# Changing a minibinder against a RanBP2-type domain-containing protein

The target comes from a RanBP2-type domain-containing protein of Verrucomicrobiae: MKLVFDHIDFTVVDHLQSILEGEGIRTEIRNLNASSAAGALPVAQVYPELWILNNGDETRAKAVIGEFRSTAAGTPPGPDWNCPVCHELVDGVFSECWNCSTPRP

The starting binder has 92 residues: SPFRIMRRFLPYFVSQAEKAAGGNPELGREVLLAIFDRLIARRPASEKEILRIGREVAAEFMRKYPSPESKRAIKKVLHFALAYAVRALNAQ

Here is the predicted structure of the unmutated complex.
Amino acid sequence: MKLVFDHIDFTVVDHLQSILEGEGIRTEIRNLNASSAAGALPVAQVYPELWILNNGDETRAKAVIGEFRSTAAGTPPGPDWNCPVCHELVDGVFSECWNCSTPRP
Amino acid sequence: SPFRIMRRFLPYFVSQAEKAAGGNPELGREVLLAIFDRLIARRPASEKEILRIGREVAAEFMRKYPSPESKRAIKKVLHFALAYAVRALNAQ
């Protein structure tokens, strides 16, 4: 068995498990109760963990996880901003307001 | 297509849309599926095209669900979904 992913939000780990299982990669989630217990623990944060059962699947599993991280969970290229016209919060990736098209100041 | 990722990770994005919609997770799912279907089908090649599609979906859903609560949910879902679409375009 090999650890391939962890995340503080169990629903992220659960969705990745479903994707890997759909690719024919057998998996197990560990530390399922640790996120609730981690709030009581004084020393270390324990995240839900995604493990592959067959080490031969590691390359395929990491490729799927890498694609997920680079696209779905990737860090924005810059800080969020507020549109000076419509006052909406605008993600840092946008060069103009998604709601009203005002260019980024 | 840079939007292939949306299909592959659809359960994750649906879950995020349901959370973003707050008290109306079904609306969040509907908005997400609508914007993703259009992005996958039309294959926009620029941020400006992605945002035009987003505004089309916003106008359609806000006409159908005109309450302030629904409009806020629609905006939150589109905001993060369009951001992911632009990131996907930039990553190719």
């Amino acid at each position: 068995m090999k650890l391939v992913f962890d995340h503080i939000d169990f629903t992220v780990v659960d969705h990745l498990q479903s994707i890997l299982e759909g690719e024919g990669i057998r998996t197990e989630i560990r530390n399922l109760n640790a996120s609730s217990a981690a709030g009581a623990l004084p020393v270390a944060q324990v995240y839900p963990e995604l493990w592959i059962l067959n080490n031969g699947d590691e390359t395929r599993a990491k490729a799927v996880i890498g694609e997920f991280r680079s696209t779905a969970a990737g860090t924005p290229p810059g800080p969020d901003w507020n549109c000076p016209v419509c006052h909406e919060l605008v993600d840092g990736v946008f060069s103009e307001c998604w709601n009203c098209s005002t260019p980024r100041p | 297509s840079p939007f292939r990722i949306m299909r592959r990770f659809l359960p994750y994005f649906v879950s995020q849309a349901e959370k973003a919609a707050g008290g109306n997770p079904e609306l969040g799912r509907e908005v997400l599926l609508a914007i993703f279907d259009r992005l996958i089908a039309r294959r926009p090649a620029s941020e400006k095209e992605i945002l035009r599609i987003g505004r089309e979906v916003a106008a359609e859903f806000m006409r159908k669900y005109p309450s302030p609560e629904s409009k806020r949910a629609i905006k939150k879902v589109l905001h993060f979904a369009l951001a992911y679409a632009v990131r996907a375009l930039n990553a190719q």

The target's site has a helical face, including His15, Ile19, Glu23, Glu67, Phe68 and Ala72, and a strand-and-loop region where aromatic Phe94 and Trp98 lie among acidic Glu88, Asp91 and Glu96. All structures and binding effects here are computed, not measured, and may be mistaken.

## Candidate 1

Is p.Arg8Ser with p.Glu47Ile bad news for the binder?

Yes, predicted binding is weaker than at the start. In binder helix 1, Arg8 forms salt bridges with target Glu23 and Glu67; in helix 3, Glu47 hydrogen-bonds to target Ser95. The replacements probably forfeit these bonds, but no reliable pose emerges, and neither change is isolated.

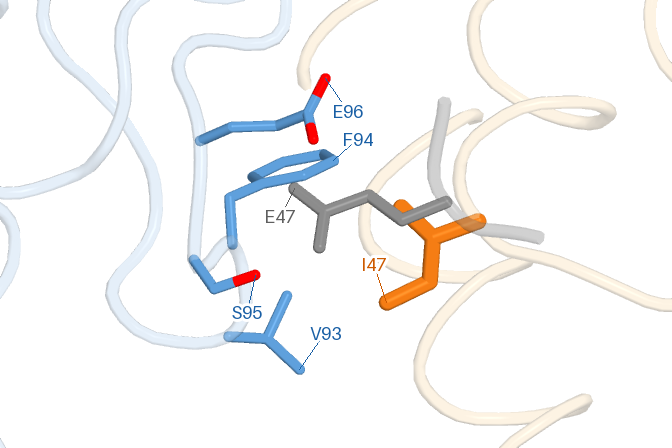
Position 47 in p.Glu47Ile, old side chain gray and new orange, with target residues including Phe94 and Ser95 in blue. The close-ups each come from a single predicted structure, whose polar contacts are dashed; the text goes by what most predictions agree on, which may be fewer bonds.

## Candidate 2

How does p.Tyr12Glu with p.Asn90Ile compare with the running best?

It is predicted to match it roughly, so the start stays. Binder Tyr12, in helix 1, rests against target His15, Phe68 and Ala72; glutamate meets target Leu32 in a shifted pose lacking binder Arg8's salt bridges. Binder position 90 only grazes target Val93 either way. New packing on target Phe10 may compensate.

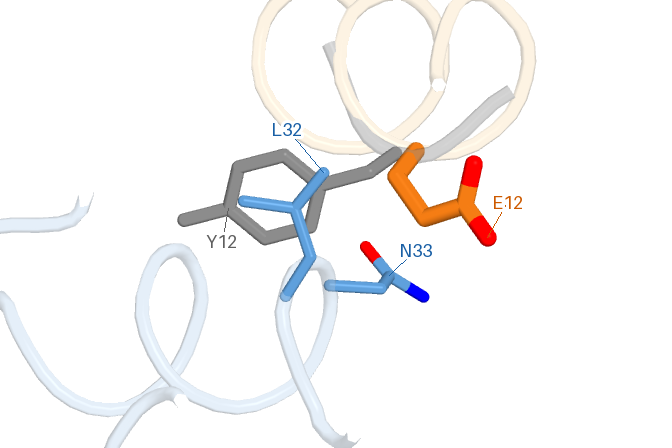
The p.Tyr12Glu change near target Leu32 and Asn33, with the old binder overlaid on the new pose.

## Candidate 3

Does the p.Phe13Met variant bind more tightly than the running best?

Yes, it is predicted to, and it becomes the running best. Both helix 1 side chains touch target Ala72. Flexible methionine may let its neighbours settle: binder Phe9 gains target Ala72 and binder Arg8 gains target Ile19, although hydrogen bonds to target Thr11 and Ala72 disappear.

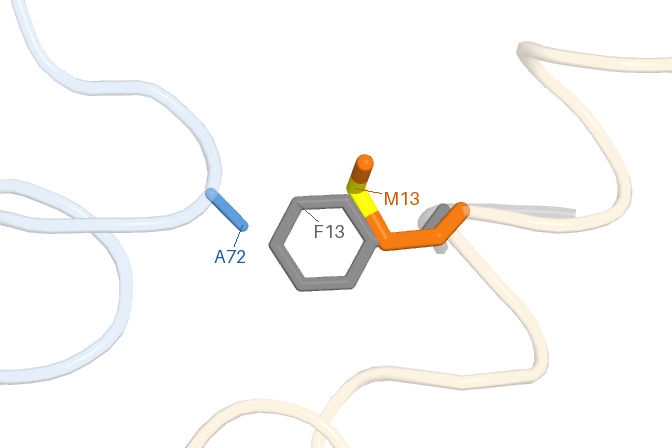
The p.Phe13Met change beside target Ala72.

## Candidate 4

Is it true that p.Phe9Ser with p.Lys75Phe would impair recognition of the target?

True, predicted recognition suffers greatly. Serine is too small to replace binder Phe9 against target Ile19, Val64 and Phe68, and phenylalanine cannot reproduce the salt bridge from binder Lys75, in helix 4, to target Glu88. Either loss could matter; the pose is too uncertain to say.

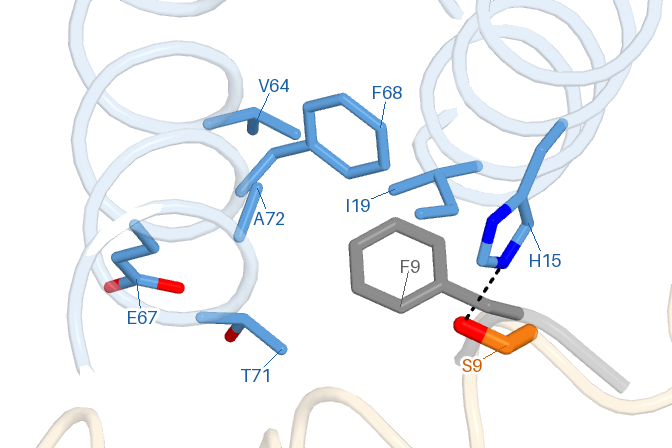
The p.Phe9Ser change among target Ile19, Val64 and Phe68.

## Candidate 5

May I ask whether p.Leu51Arg is bad news for binding?

Yes, predicted binding weakens. Binder Leu51, in helix 3, lies against target Phe94, Glu96 and Trp98. Arginine keeps these partners and adds a salt bridge to Glu96, so the contacts do not explain the decline.

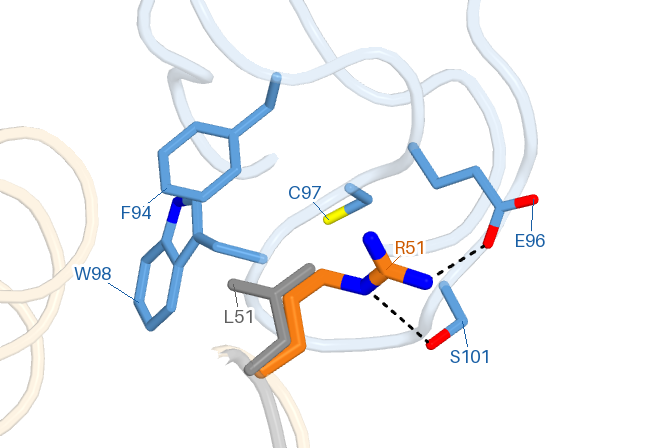
The p.Leu51Arg change beside target Phe94, Glu96 and Trp98.

## Candidate 6

How does p.Pro11Tyr fare against the running best?

It is expected to underperform. Proline and tyrosine alike only brush target His15 from helix 1. Binder Arg8 loses its packing on target Ile19, hinting at an indirect effect.

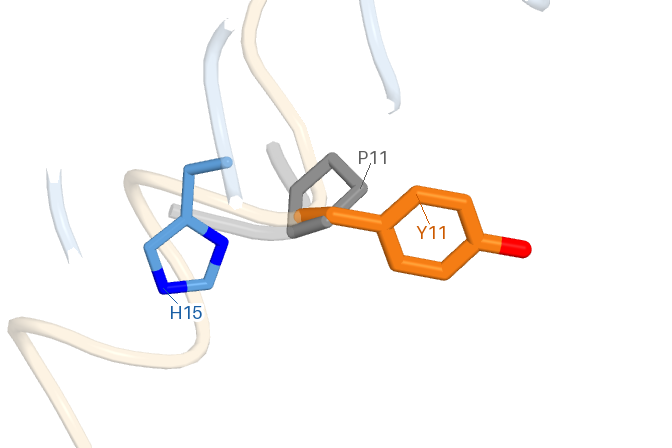
The p.Pro11Tyr change near target His15.

## Candidate 7

Does p.Ala83Asp give tighter binding?

No, modelled binding is far weaker. Binder Ala83, in helix 4, fits against target Asp91 and Phe94. Aspartate puts a negative charge beside Asp91, and the likely repulsion may also explain why binder Arg87 loses its salt bridge to that residue.

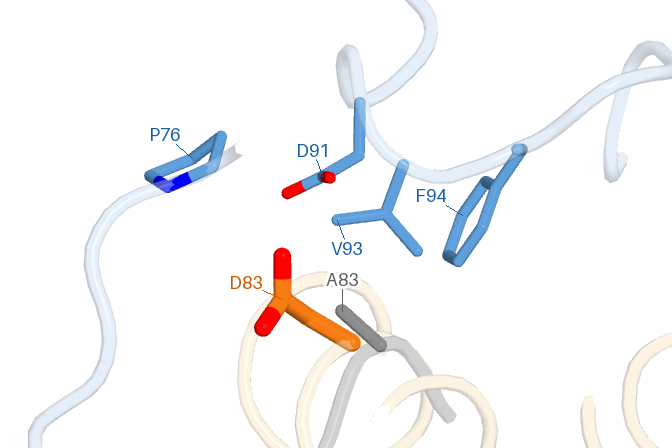
The p.Ala83Asp change beside target Asp91 and Phe94.

## Candidate 8

Would p.Leu51Asn with p.Leu78Ala impair recognition?

No, predicted recognition improves, and both changes are carried forward. Binder Asn51 keeps leucine's contacts with target Phe94 and Trp98 but leaves Glu96. In helix 4, binder Ala78 sits against target Trp98, which leucine hardly touches, while binder Arg55 gains a hydrogen bond to that tryptophan's backbone. Less bulk may allow a closer fit, though neither change earns the credit alone.

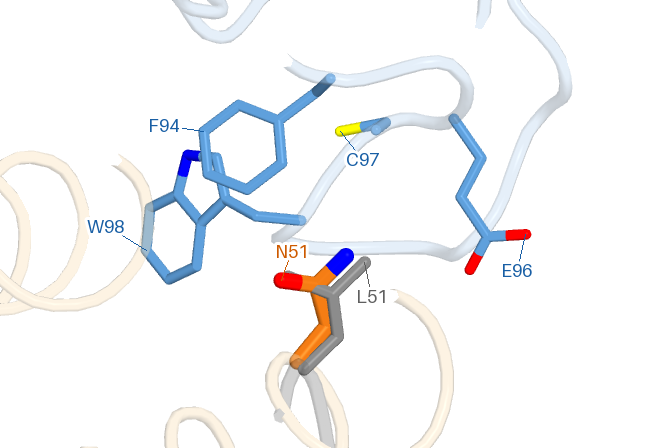
The p.Leu51Asn change beside target Phe94 and Trp98.

## Candidate 9

Is p.Tyr84Ile bad news for binding?

No, the prediction is good news, and this becomes the running best. In helix 4, isoleucine keeps tyrosine's contact with target Ala72 but gives up Thr71, while binder Tyr12 gains target Ala73. A compact hydrophobic side chain may suit this stretch of small target residues.

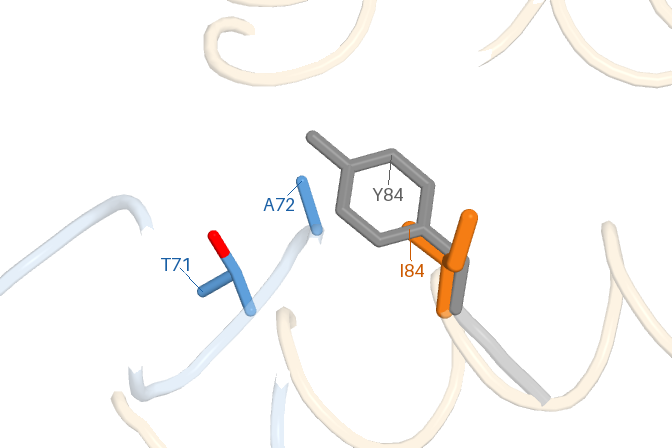
The p.Tyr84Ile change beside target Thr71 and Ala72.

## Candidate 10

How does p.Met13Tyr with p.Glu47Phe measure up to the running best?

It is predicted to fall far short. Binder Tyr13 keeps target Ala72 and adds hydrogen bonds to target Thr71. However, binder Phe47 finds no lasting contact, whereas glutamate bonds to the target backbone at Ser95 and Glu96. Losing that polar anchor is a plausible cause, though tyrosine's bulk may contribute.

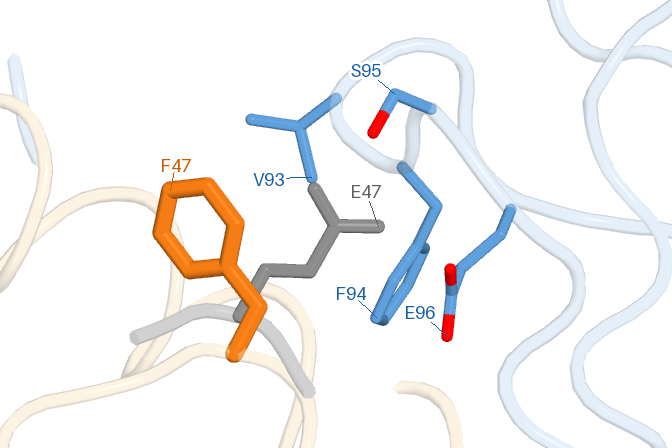
The p.Glu47Phe change near target Phe94, Ser95 and Glu96.

## Candidate 11

Does p.Leu82Met with p.Arg87Leu tighten binding?

No, computed binding is much weaker. In helix 4, binder position 82 retains target Phe94 and Trp98. Binder Leu87 keeps target Val93 but lacks arginine's salt bridge to Asp91 and hydrogen bond to the Thr71 backbone. These losses may be responsible, but the changes are not tested separately.

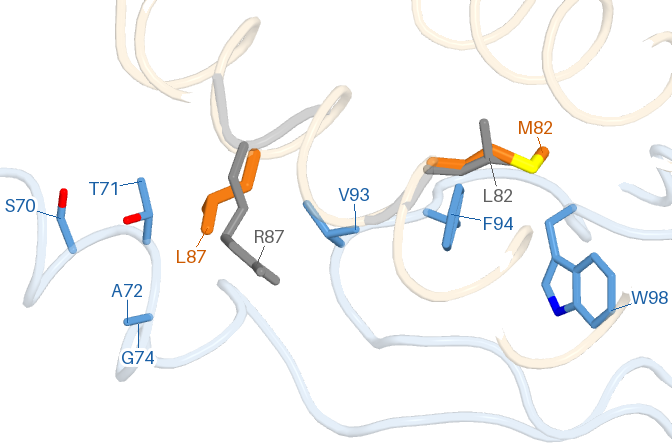
The p.Arg87Leu and p.Leu82Met changes near target Thr71, Val93, Phe94 and Trp98.

## Candidate 12

Is it true that p.Lys75Tyr would impair recognition?

True, and severely, according to the prediction. Tyrosine touches target Glu88, Trp98 and Asn99 but cannot form lysine's salt bridge with Glu88. Aromatic packing seems a poor substitute for positive charge here.

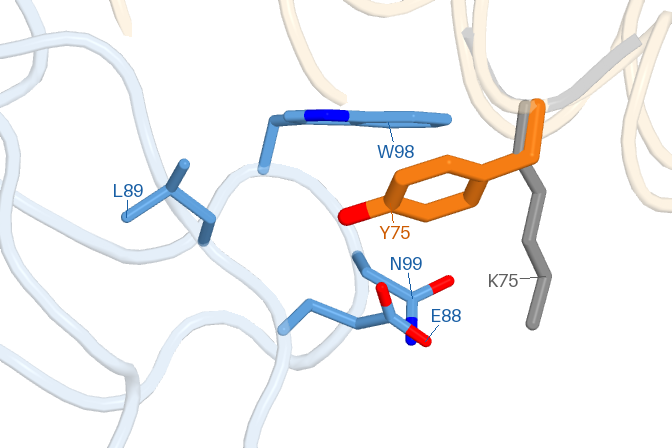
The p.Lys75Tyr change beside target Glu88, Trp98 and Asn99.

## Candidate 13

May I ask whether p.Asn51Leu with p.His79Gln is bad news?

It is neither good nor bad for predicted binding, so the running best stays. Binder Leu51 regains target Glu96. In helix 4, binder Gln79 adds a hydrogen bond to the backbone of target Leu89 but loses histidine's packing on Val90, Asp91 and Phe94. Gains and losses may cancel.

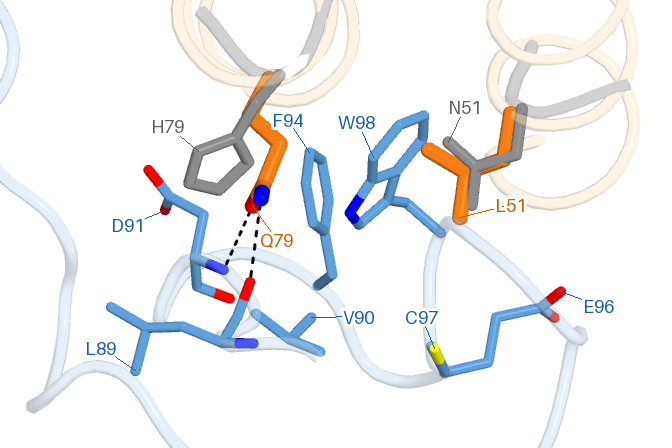
The p.His79Gln and p.Asn51Leu changes near target Leu89, Asp91, Glu96 and Trp98.

## Candidate 14

How does p.Arg8Met with p.Phe9Tyr compare with the running best?

It is expected to underperform by a wide margin. Binder Met8 lacks arginine's salt bridges, and in a shifted pose binder Tyr9 leaves the patch around target Ile19 and Phe68 for Phe10, Asp14, Ile29 and Leu32. The lost charge, a hydroxyl ill suited to that hydrophobic patch, or both could dislodge helix 1.

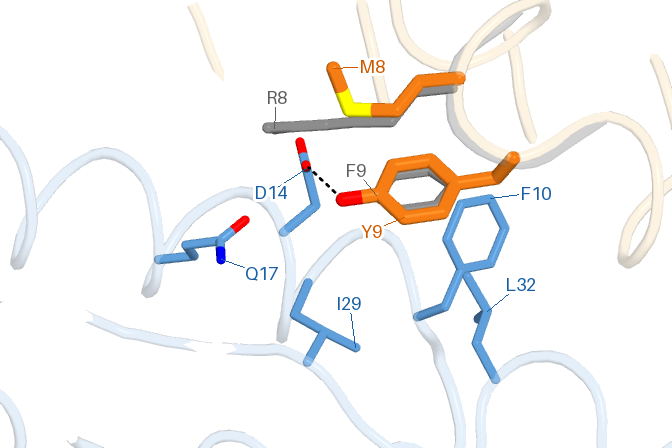
The p.Phe9Tyr and p.Arg8Met changes near target Phe10, Asp14 and Leu32, with the old binder overlaid on the new pose.

## Candidate 15

Does the p.Tyr12Arg variant hold the target more tightly?

No, predicted binding is far weaker. Binder Tyr12 spans target Val12, His15, Phe68, Ala72 and Ala73. Arginine instead bonds to the target backbone at Asn31 and Leu32 as the pose moves, and binder Arg4 and Ile5 lose target Glu67. The ring probably helps position helix 1.

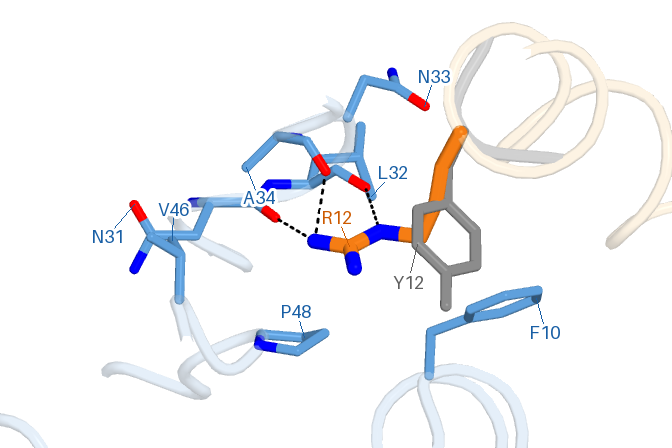
The p.Tyr12Arg change near target Phe10, Asn31 and Leu32, with the old binder overlaid on the new pose.

## Candidate 16

Would p.Lys48Gln impair recognition?

No, predicted recognition stays about steady, and the change is not kept. In helix 3, glutamine still touches target Glu96 without lysine's salt bridge, suggesting that this charge pair contributes little.

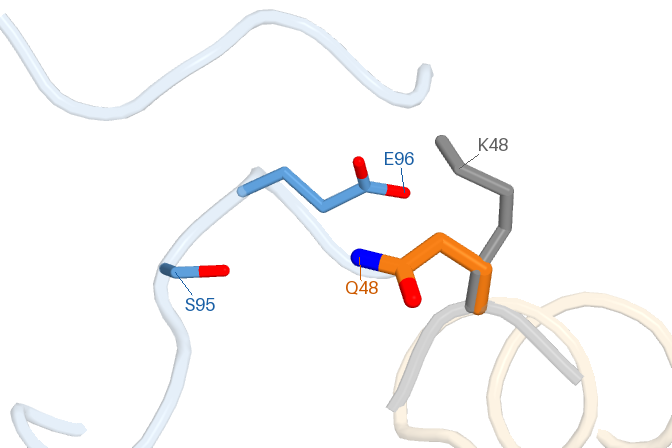
The p.Lys48Gln change beside target Ser95 and Glu96.

## Candidate 17

Is p.Tyr12Gln bad news for binding?

Yes, predicted binding drops sharply. Glutamine trades tyrosine's broad packing for target Asn31, again in a shifted pose. Every replacement tried here accompanies a shift, supporting a positioning role for the ring, though the contacts leave unclear why candidate 2, on an earlier background, escapes a penalty.

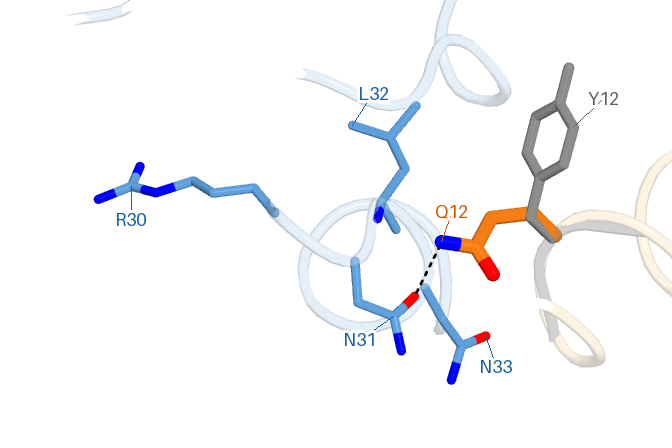
The p.Tyr12Gln change near target Asn31, with the old binder overlaid on the new pose.

## What does this target want from a binder?

The overall best is candidate 9, which carries p.Phe13Met, p.Leu51Asn, p.Leu78Ala and p.Tyr84Ile. Its interface is confidently modelled, and it is predicted to bind far better than the start.

Its sequence is: SPFRIMRRFLPYMVSQAEKAAGGNPELGREVLLAIFDRLIARRPASEKEINRIGREVAAEFMRKYPSPESKRAIKKVAHFALAIAVRALNAQ

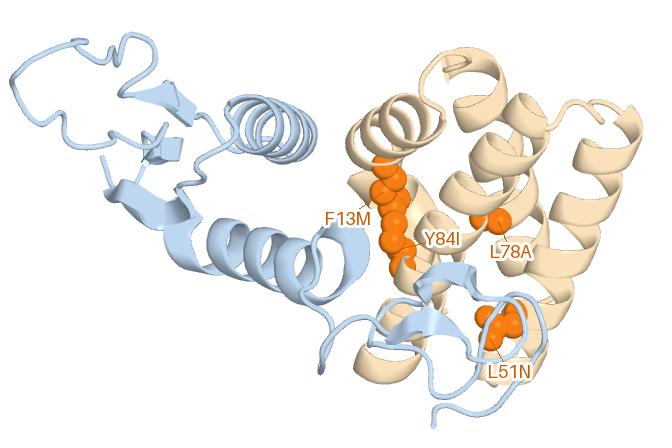
The final complex, target pale blue and binder pale orange, with side chains that differ from the start as orange spheres.

On the target's helical face, the predictions favor aromatic binder Phe9 and Tyr12, with Arg8 pairing with target Glu23 and Glu67. Beside target Ala72, they prefer binder Met13 and Ile84 to the starting rings.

On the strand and loops, they favor positive binder Lys75 and Arg87 opposite target Glu88 and Asp91, and a hydrogen-bond acceptor such as binder Glu47 at target Ser95. Compact binder Asn51 and Ala78 together suit the region around target Trp98, while the charge of binder Lys48 appears optional.

The predictions discourage an acid at binder position 83, arginine at 51, tyrosine at 11, and arginine or glutamine at 12. They also disfavor designs that trade the charges at 8, 47, 75 or 87 for neutral side chains, although only position 75 is tested alone.